Researcher: What are the two chains, and how does the starting design sit on the target?

Modeller: The target is a DUF1540 domain-containing protein from Bacteria, possibly one domain of a longer chain. The binder is a 67-residue minibinder.

Target sequence: MNDMPPVIRCDATTCFFNRNNNCHAPAINVGGPHPECDTFTTESRHIGRREGSMVGACHVRDCRWNKDLLCSAQGIHVSPHSNHADCTTFEKV
Starting binder sequence: RDFEVLNQNKFKDDDPEMLATVRYKGEIYRLLFERKDGKITVKILNKNDKAEVKLKNGEIDDVEIEQ

Co-folded model of the target and the binder:
Amino acid sequence: MNDMPPVIRCDATTCFFNRNNNCHAPAINVGGPHPECDTFTTESRHIGRREGSMVGACHVRDCRWNKDLLCSAQGIHVSPHSNHADCTTFEKV
Amino acid sequence: RDFEVLNQNKFKDDDPEMLATVRYKGEIYRLLFERKDGKITVKILNKNDKAEVKLKNGEIDDVEIEQ
């Protein structure tokens, strides 16, 4: 099976899903063309928090790790960028 | 209900595609919605099964997958 890669660390501590630099969303999407976390929010959400998060899908087709909109990295790191958070595991091909 | 939406973006009328992750009957499905010529199709990216998905206001309303 193609496991979803984990979100190993998230430094966007203002995100509702962030707890102790870990993401607790059920899954995240990374949007394109810029590799930003589309799940980032500072508002409360009723989507349940989980004990760790995975990358559901990724729109960033020019990333080395993107295989048909699925991430093949072993795990990702997310860091704050302006008003949102970015996947810093991104590598342009 | 046989499914849980783990993540999706809203599929706005001018979006050419949307990605969603759902759990259906205990299994994870990664879905790609594509809009072409006013028509929406859905593909399962991580399995060979076929899905029928209903959207309501750009959000997943129902999922049926032939497993």
């Amino acid at each position: 099976m193609n496991d979803m890669p984990p979100v190993i660390r998230c430094d966007a501590t203002t995100c509702f899903f962030n707890r102790n630099n870990n993401c607790h969303a059920p899954a995240i999407n990374v949007g394109g063309p810029h590799p930003e976390c589309d799940t980032f929010t500072t508002e409360s959400r009723h989507i349940g928090r989980r004990e760790g998060s995975m990358v559901g899908a990724c729109h960033v087709r020019d990333c080395r790790w993107n295989k048909d909109l699925l991430c093949s990295a072993q795990g990702i790191h997310v860091s704050p960028h302006s008003n949102h958070a970015d996947c810093t595991t991104f590598e342009k091909v | 209900r046989d499914f849980e939406v783990l993540n999706q973006n809203k599929f706005k009328d001018d979006d050419p595609e949307m990605l969603a992750t759902v759990r259906y009957k205990g299994e994870i499905y990664r879905l790609l919605f594509e809009r072409k010529d006013g028509k929406i199709t859905v593909k399962i990216l991580n399995k060979n099964d076929k899905a029928e998905v209903k959207l309501k206001n750009g959000e997943i309303d129902d999922v049926e997958i032939e497993q």

The binder lies across target loops, using three strands and the loops beside them. On strand 1, binder E4 forms a salt bridge with target R50, L6 rests against P26, and N7 reaches A27, I28, N29 and T39. N9, in the loop that follows, hydrogen-bonds to D38. On strand 2, E17 pairs with H59 and R61, while L19 covers A57, H59 and L69. On strand 3, I28 meets M4, R30 lies over M4 and L70, and L32 meets L69. L45, in a later loop, also touches L70. One awkward spot is binder R23, which sits near target R50 with the same charge.

Everything here, shapes and outcomes alike, is computed: the structures are predicted and judged at the interface, not measured. Whether any of these designs binds in reality is unknown.

Researcher: Start on strand 1. What does the swap Q8M do?

Modeller: Predicted affinity is essentially unchanged, so the starting design stays the incumbent. Q8 only grazes target N29, and M8 does the same. A side chain with so little contact probably has little to gain from becoming more hydrophobic.

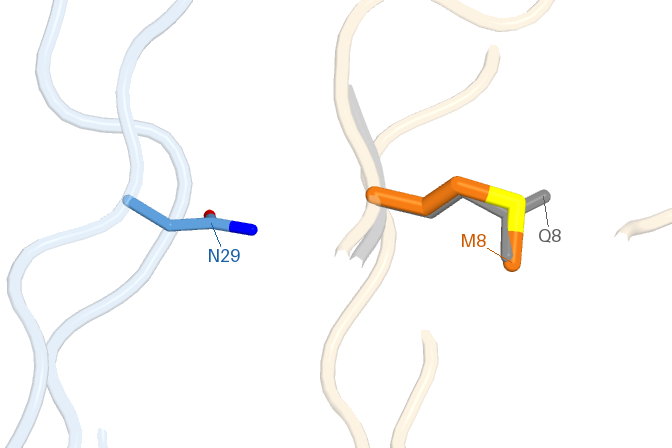
Close-up of Q8M near target N29, with the old side chain in gray, the new one in orange and the target's residues in blue. Only one of the repeated predictions is pictured each time, with dashes for its possible hydrogen bonds; the text counts only contacts that most of the models share.

Researcher: Next is strand 2, in the middle of the interface. What about L19T?

Modeller: This variant is a better predicted binder and becomes the incumbent. L19 lies against target A57, H59 and L69, and its backbone hydrogen-bonds to N29. T19 keeps A57 and H59, gives up L69, and adds a hydrogen bond to H59. The likely reason is polarity: threonine can bond with the histidine, and leucine's side chain cannot.

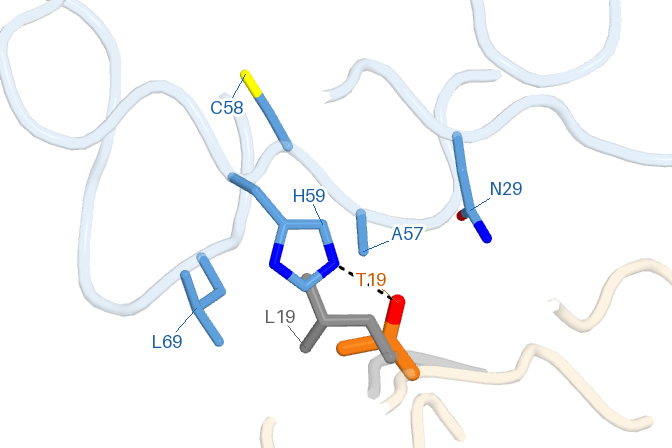
Close-up of L19T with target residues N29, A57, C58, H59 and L69.

Researcher: With T19 in place, how does R30K on strand 3 fare? The charge stays positive.

Modeller: The predicted effect is positive, and K30 is carried forward. R30 lies over target M4 and L70. K30 keeps L70, adds G56, and hydrogen-bonds to the backbone of D3, V55 and G56. Those new polar contacts plausibly account for the gain. Binder I28 also picks up target M54.

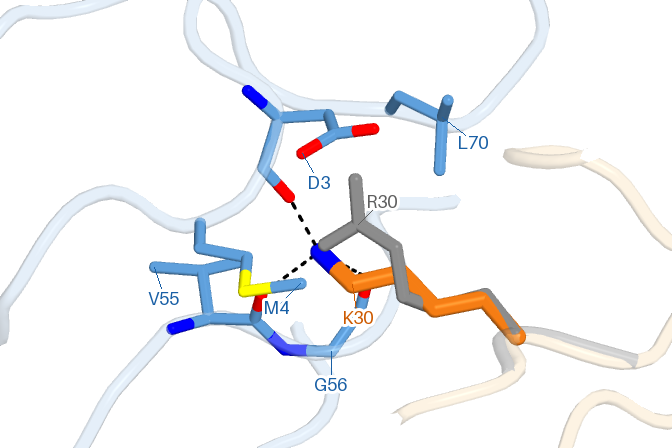
Close-up of R30K with target residues D3, M4, V55, G56 and L70.

Researcher: Now a loop residue, with the swap N46K. Does another positive charge help?

Modeller: Here it is predicted to bind more weakly, so N46 stays. N46 touches target D3, while K46 touches both D3 and L70, and binder K30 gains contact with M4. On paper that is more contact, so the contacts don't explain the drop. No salt bridge to D3 appears, despite the opposite charges.

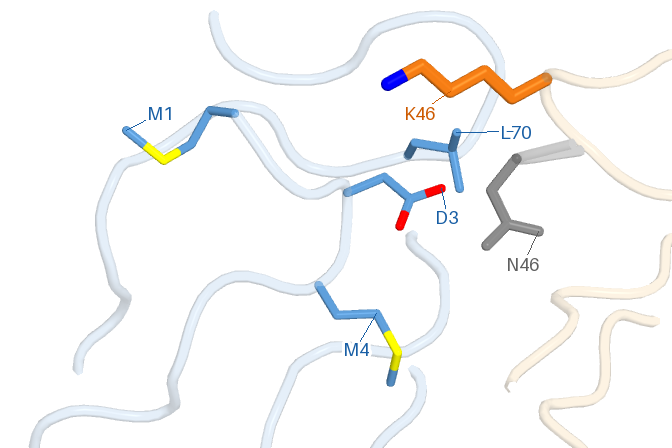
Close-up of N46K with target residues M1, D3, M4 and L70.

Researcher: Then a double variant, N7T with T19I, on neighbouring strands?

Modeller: Predicted affinity is much lower, and the incumbent stands. N7 hydrogen-bonds to target N29, T39 and the backbone of A27, and T19 bonds to H59. With both swaps made, the prediction no longer settles on a trustworthy placement, so there are no new contacts to interpret. Nor can the damage be assigned to either swap alone.

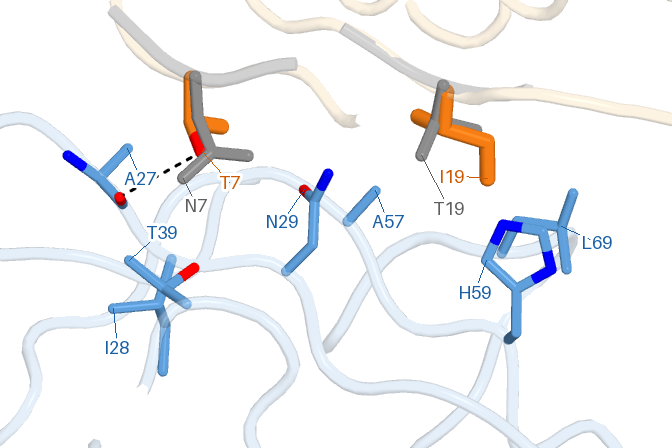
Close-up of N7T and T19I with target residues A27, I28, N29, T39, A57, H59 and L69.

Researcher: And N7H together with N9T?

Modeller: This pair is also a far poorer predicted binder, and it is dropped. N7 has the contacts just described, while N9 at this stage only brushes target N29 and D38. Again the placement of the variant is unreliable. Histidine is bulkier than asparagine and may fit poorly at position 7, but the pairing leaves that unproven.

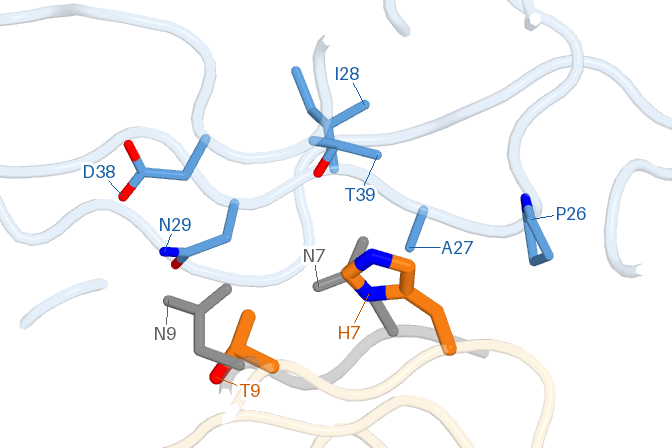
Close-up of N7H and N9T with target residues P26, A27, I28, N29, D38 and T39.

Researcher: Another pair: N7A on strand 1 and D15R in the loop before strand 2?

Modeller: Predicted affinity is higher, and both swaps are carried forward. A7 keeps its contact with target A27 and I28 but loses every hydrogen bond N7 made. D15 has no lasting contact with the target, whereas R15 forms a salt bridge with D38 and lies against H59. N9 now engages N29 and D38 more fully, and I28 lets go of M54. The new charge pairing is a reasonable explanation, though this variant alone can't divide the credit.

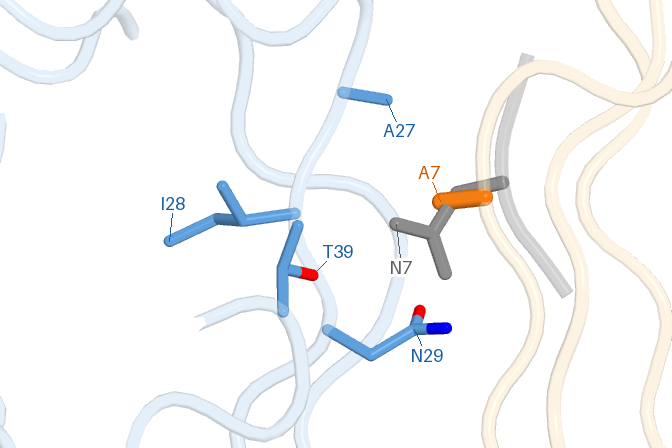
Close-up of N7A with target residues A27, I28, N29 and T39.

Researcher: What happens in the later loop with L45K?

Modeller: The predicted effect is strongly negative, so L45 stays. L45 sits against target L69 and L70. K45 trades both for a salt bridge with D68. K30 gains a salt bridge with D3 but loses its bond to the V55 backbone, and T21 leaves A27. The inference is that the greasy contact with two leucines matters more here than one new charge pair.

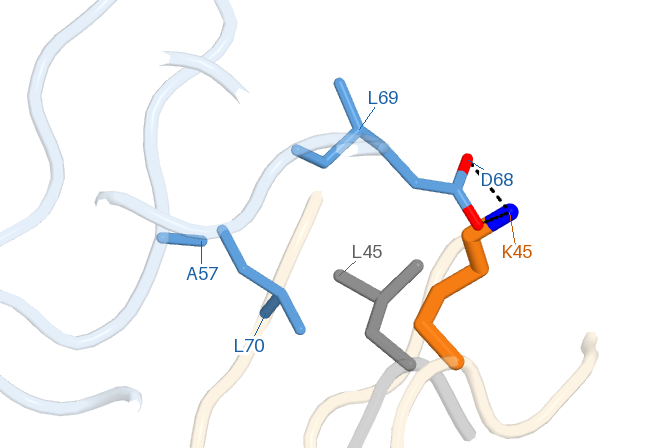
Close-up of L45K with target residues A57, D68, L69 and L70.

Researcher: And I28L, on strand 3?

Modeller: There is no real change in predicted affinity, and I28 remains. Both side chains rest against target M4. They are hydrophobic and equal in size, which probably makes them interchangeable here.

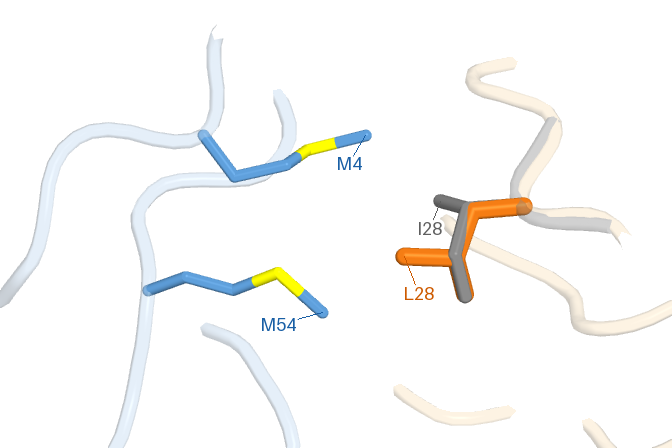
Close-up of I28L with target residues M4 and M54.

Researcher: Same strand, but a change of character: L32E?

Modeller: That variant is predicted to bind far more weakly, and L32 stays. L32 meets target L69. With E32 the predicted placement can't be trusted, so no replacement contact can be read. A charged side chain is likely a poor partner for that leucine.

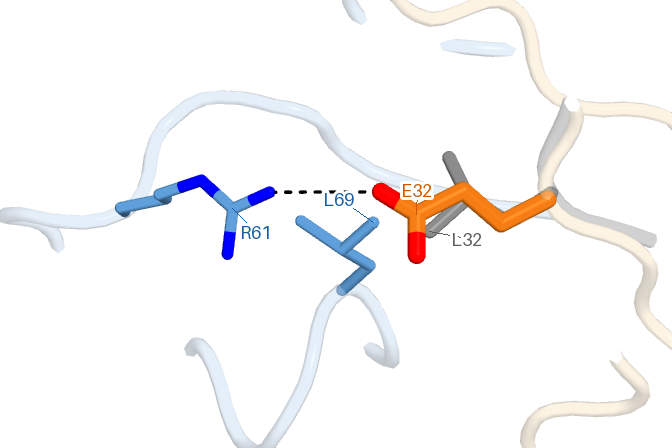
Close-up of L32E with target residues R61 and L69.

Researcher: The incumbent has changed since N46K was first tried, with A7 and R15 now present. Does the same swap behave differently?

Modeller: It does: this time it is a better predicted binder, and K46 is carried forward. N46 now only skims target L70. K46 lies against L70 and forms a salt bridge with D3, which it doesn't do in the earlier background. K30 also forms a salt bridge with D3, while losing its hydrogen bonds to the backbone of D3, V55 and G56. Opposite charges meeting at D3 plausibly drive the gain.

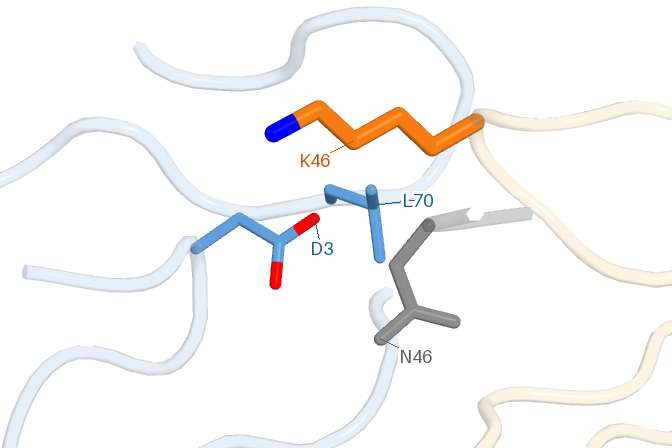
Close-up of N46K with target residues D3 and L70.

Researcher: What about N9P, in the loop after strand 1?

Modeller: Predicted affinity decreases, so N9 stays. N9 contacts target N29 and D38 and hydrogen-bonds to D38 and H59. P9 merely grazes N29. Some bonds appear nearby, including one from the backbone of Q8 to N29, but R15 loses H59 and K30 loses its salt bridge with D3. Proline's side chain can't hydrogen-bond, which likely explains part of the loss.

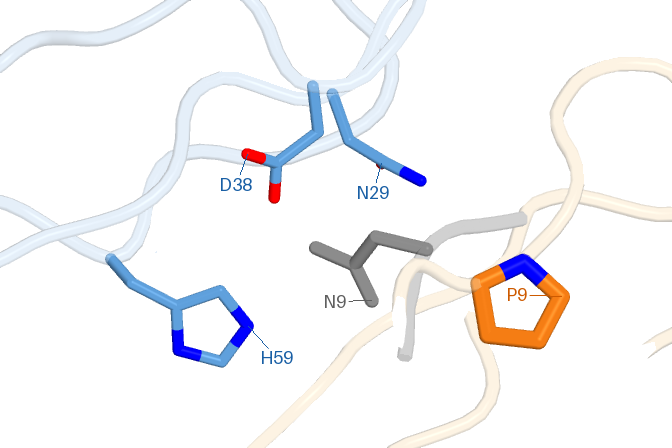
Close-up of N9P with target residues N29, D38 and H59.

Researcher: K30R puts the starting residue back at position 30. Is that a step backwards?

Modeller: No, it is predicted to bind more tightly, and R30 returns to the incumbent. K30 has a salt bridge with target D3 and touches M4, G56 and L70. R30 keeps the salt bridge, G56 and L70, gives up M4, and hydrogen-bonds to the backbone of D3 and G56. Arginine can form more hydrogen bonds than lysine, which may be the advantage now. Elsewhere, R15 gains a bond to the G32 backbone and K46 settles against D3.

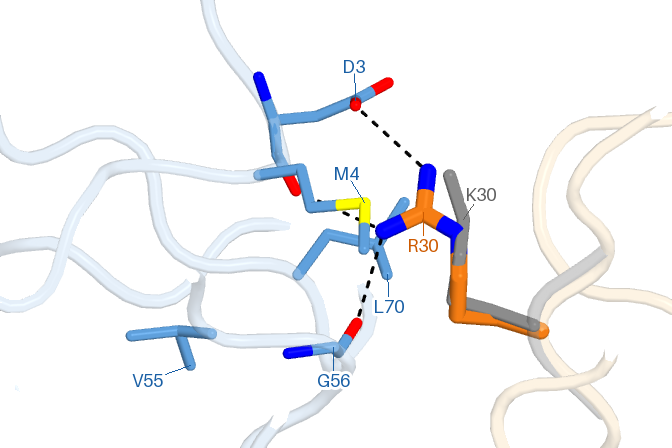
Close-up of K30R with target residues D3, M4, V55, G56 and L70.

Researcher: Next, R15E reverses the charge at position 15. What follows?

Modeller: A much poorer predicted binder, so R15 stays. R15 has a salt bridge with target D38, a hydrogen bond to the backbone of G32, and contact with G32 and H59. E15 has only faint contact with G32 and P33. A negative side chain can't pair with D38 and probably repels it.

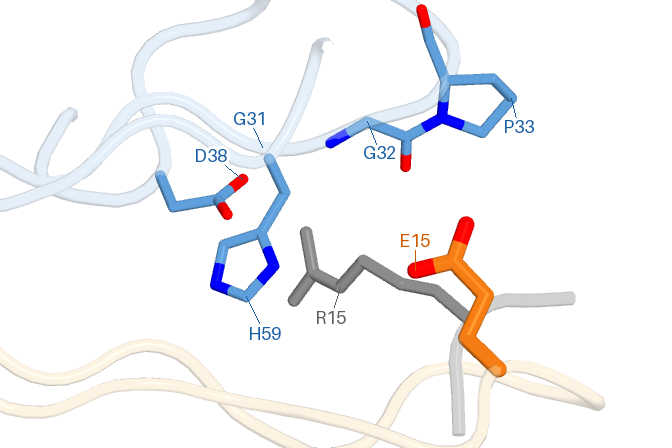
Close-up of R15E with target residues G31, G32, P33, D38 and H59.

Researcher: And R15D, which restores the original residue there?

Modeller: Predicted affinity again falls sharply, and R15 is kept. D15 makes no lasting contact with the target, K12 loses its bond to the G32 backbone, and N9 shifts from D38 towards N29. The loss of positive charge near D38 is the likely cause. Because this variant undoes D15R alone, it indicates that R15 matters in the present background.

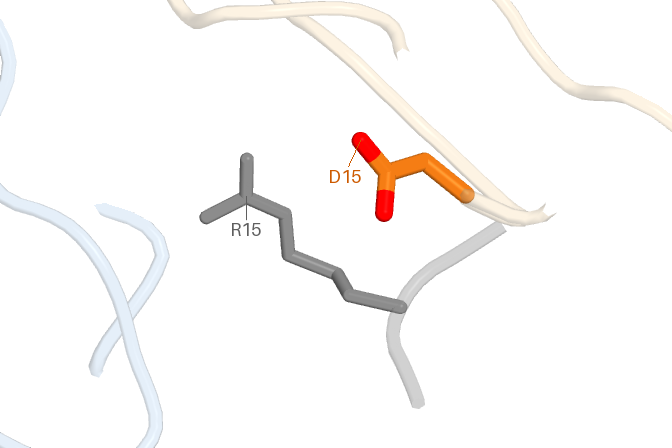
Close-up of R15D, with the old binder laid onto the new pose and no target residue close enough to be drawn.

Researcher: What if both loop positions change, N9D with R15P?

Modeller: The predicted effect is negative, and the incumbent keeps N9 and R15. D9 still contacts target N29 and hydrogen-bonds to H59, but now sits near D38 with the same charge. P15 just grazes R61. K12 forms a salt bridge with D38, which may offset some of the loss of R15's. The two swaps can't be separated.

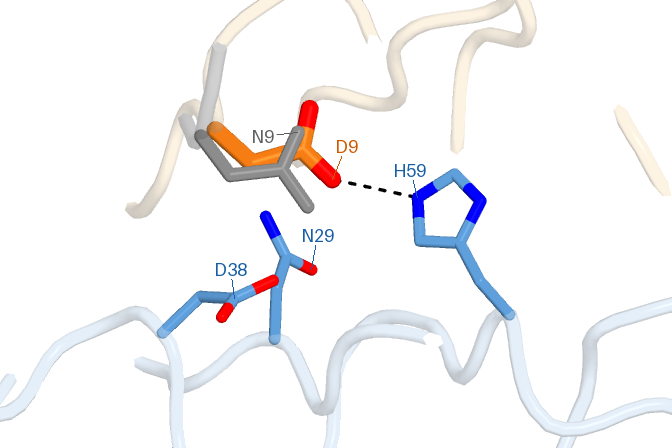
Close-up of N9D with target residues N29, D38 and H59.

Researcher: So which design comes out on top overall?

Modeller: The incumbent after K30R. It differs from the start by N7A, D15R, L19T and N46K, with arginine back at position 30, and its predicted affinity is far higher than the starting design's.

Final binder sequence: RDFEVLAQNKFKDDRPEMTATVRYKGEIYRLLFERKDGKITVKILKKNDKAEVKLKNGEIDDVEIEQ

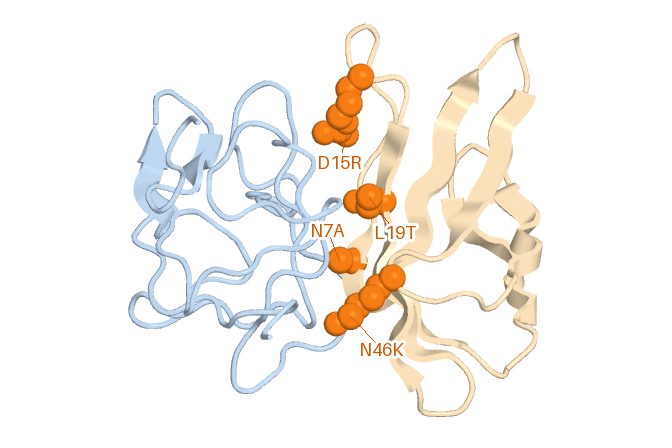
The whole final complex, with the target in pale blue, the binder in pale orange, and the side chains that differ from the start as orange spheres.

Researcher: What, then, does this target want from a binder?

Modeller: The predictions favor matching charge to the target's acidic spots and keeping grease on its leucines. Position 15 wants arginine, facing target D38; aspartate and glutamate there are both costly. Position 30 wants a long positive side chain near D3 and G56, with lysine or arginine ahead depending on the rest of the design. Lysine at 46 pays off only in the background where it pairs with D3.

Positions 45 and 32 want to stay hydrophobic against L69 and L70, since a charged residue at either is heavily penalised. Position 28 accepts isoleucine or leucine against M4. At 19, beside H59, threonine beats leucine; isoleucine is tried only in a failing pair.

Position 9 favors asparagine, which bonds to D38 and H59, over proline; threonine and aspartate are tried there only alongside other swaps. Alanine at 7 is tolerated within a winning pair, but its own contribution is unknown. Position 8 seems indifferent to methionine. The salt bridge from E4 to R50, and the nearby clash of like charges at R23, are never tested, so they remain open questions.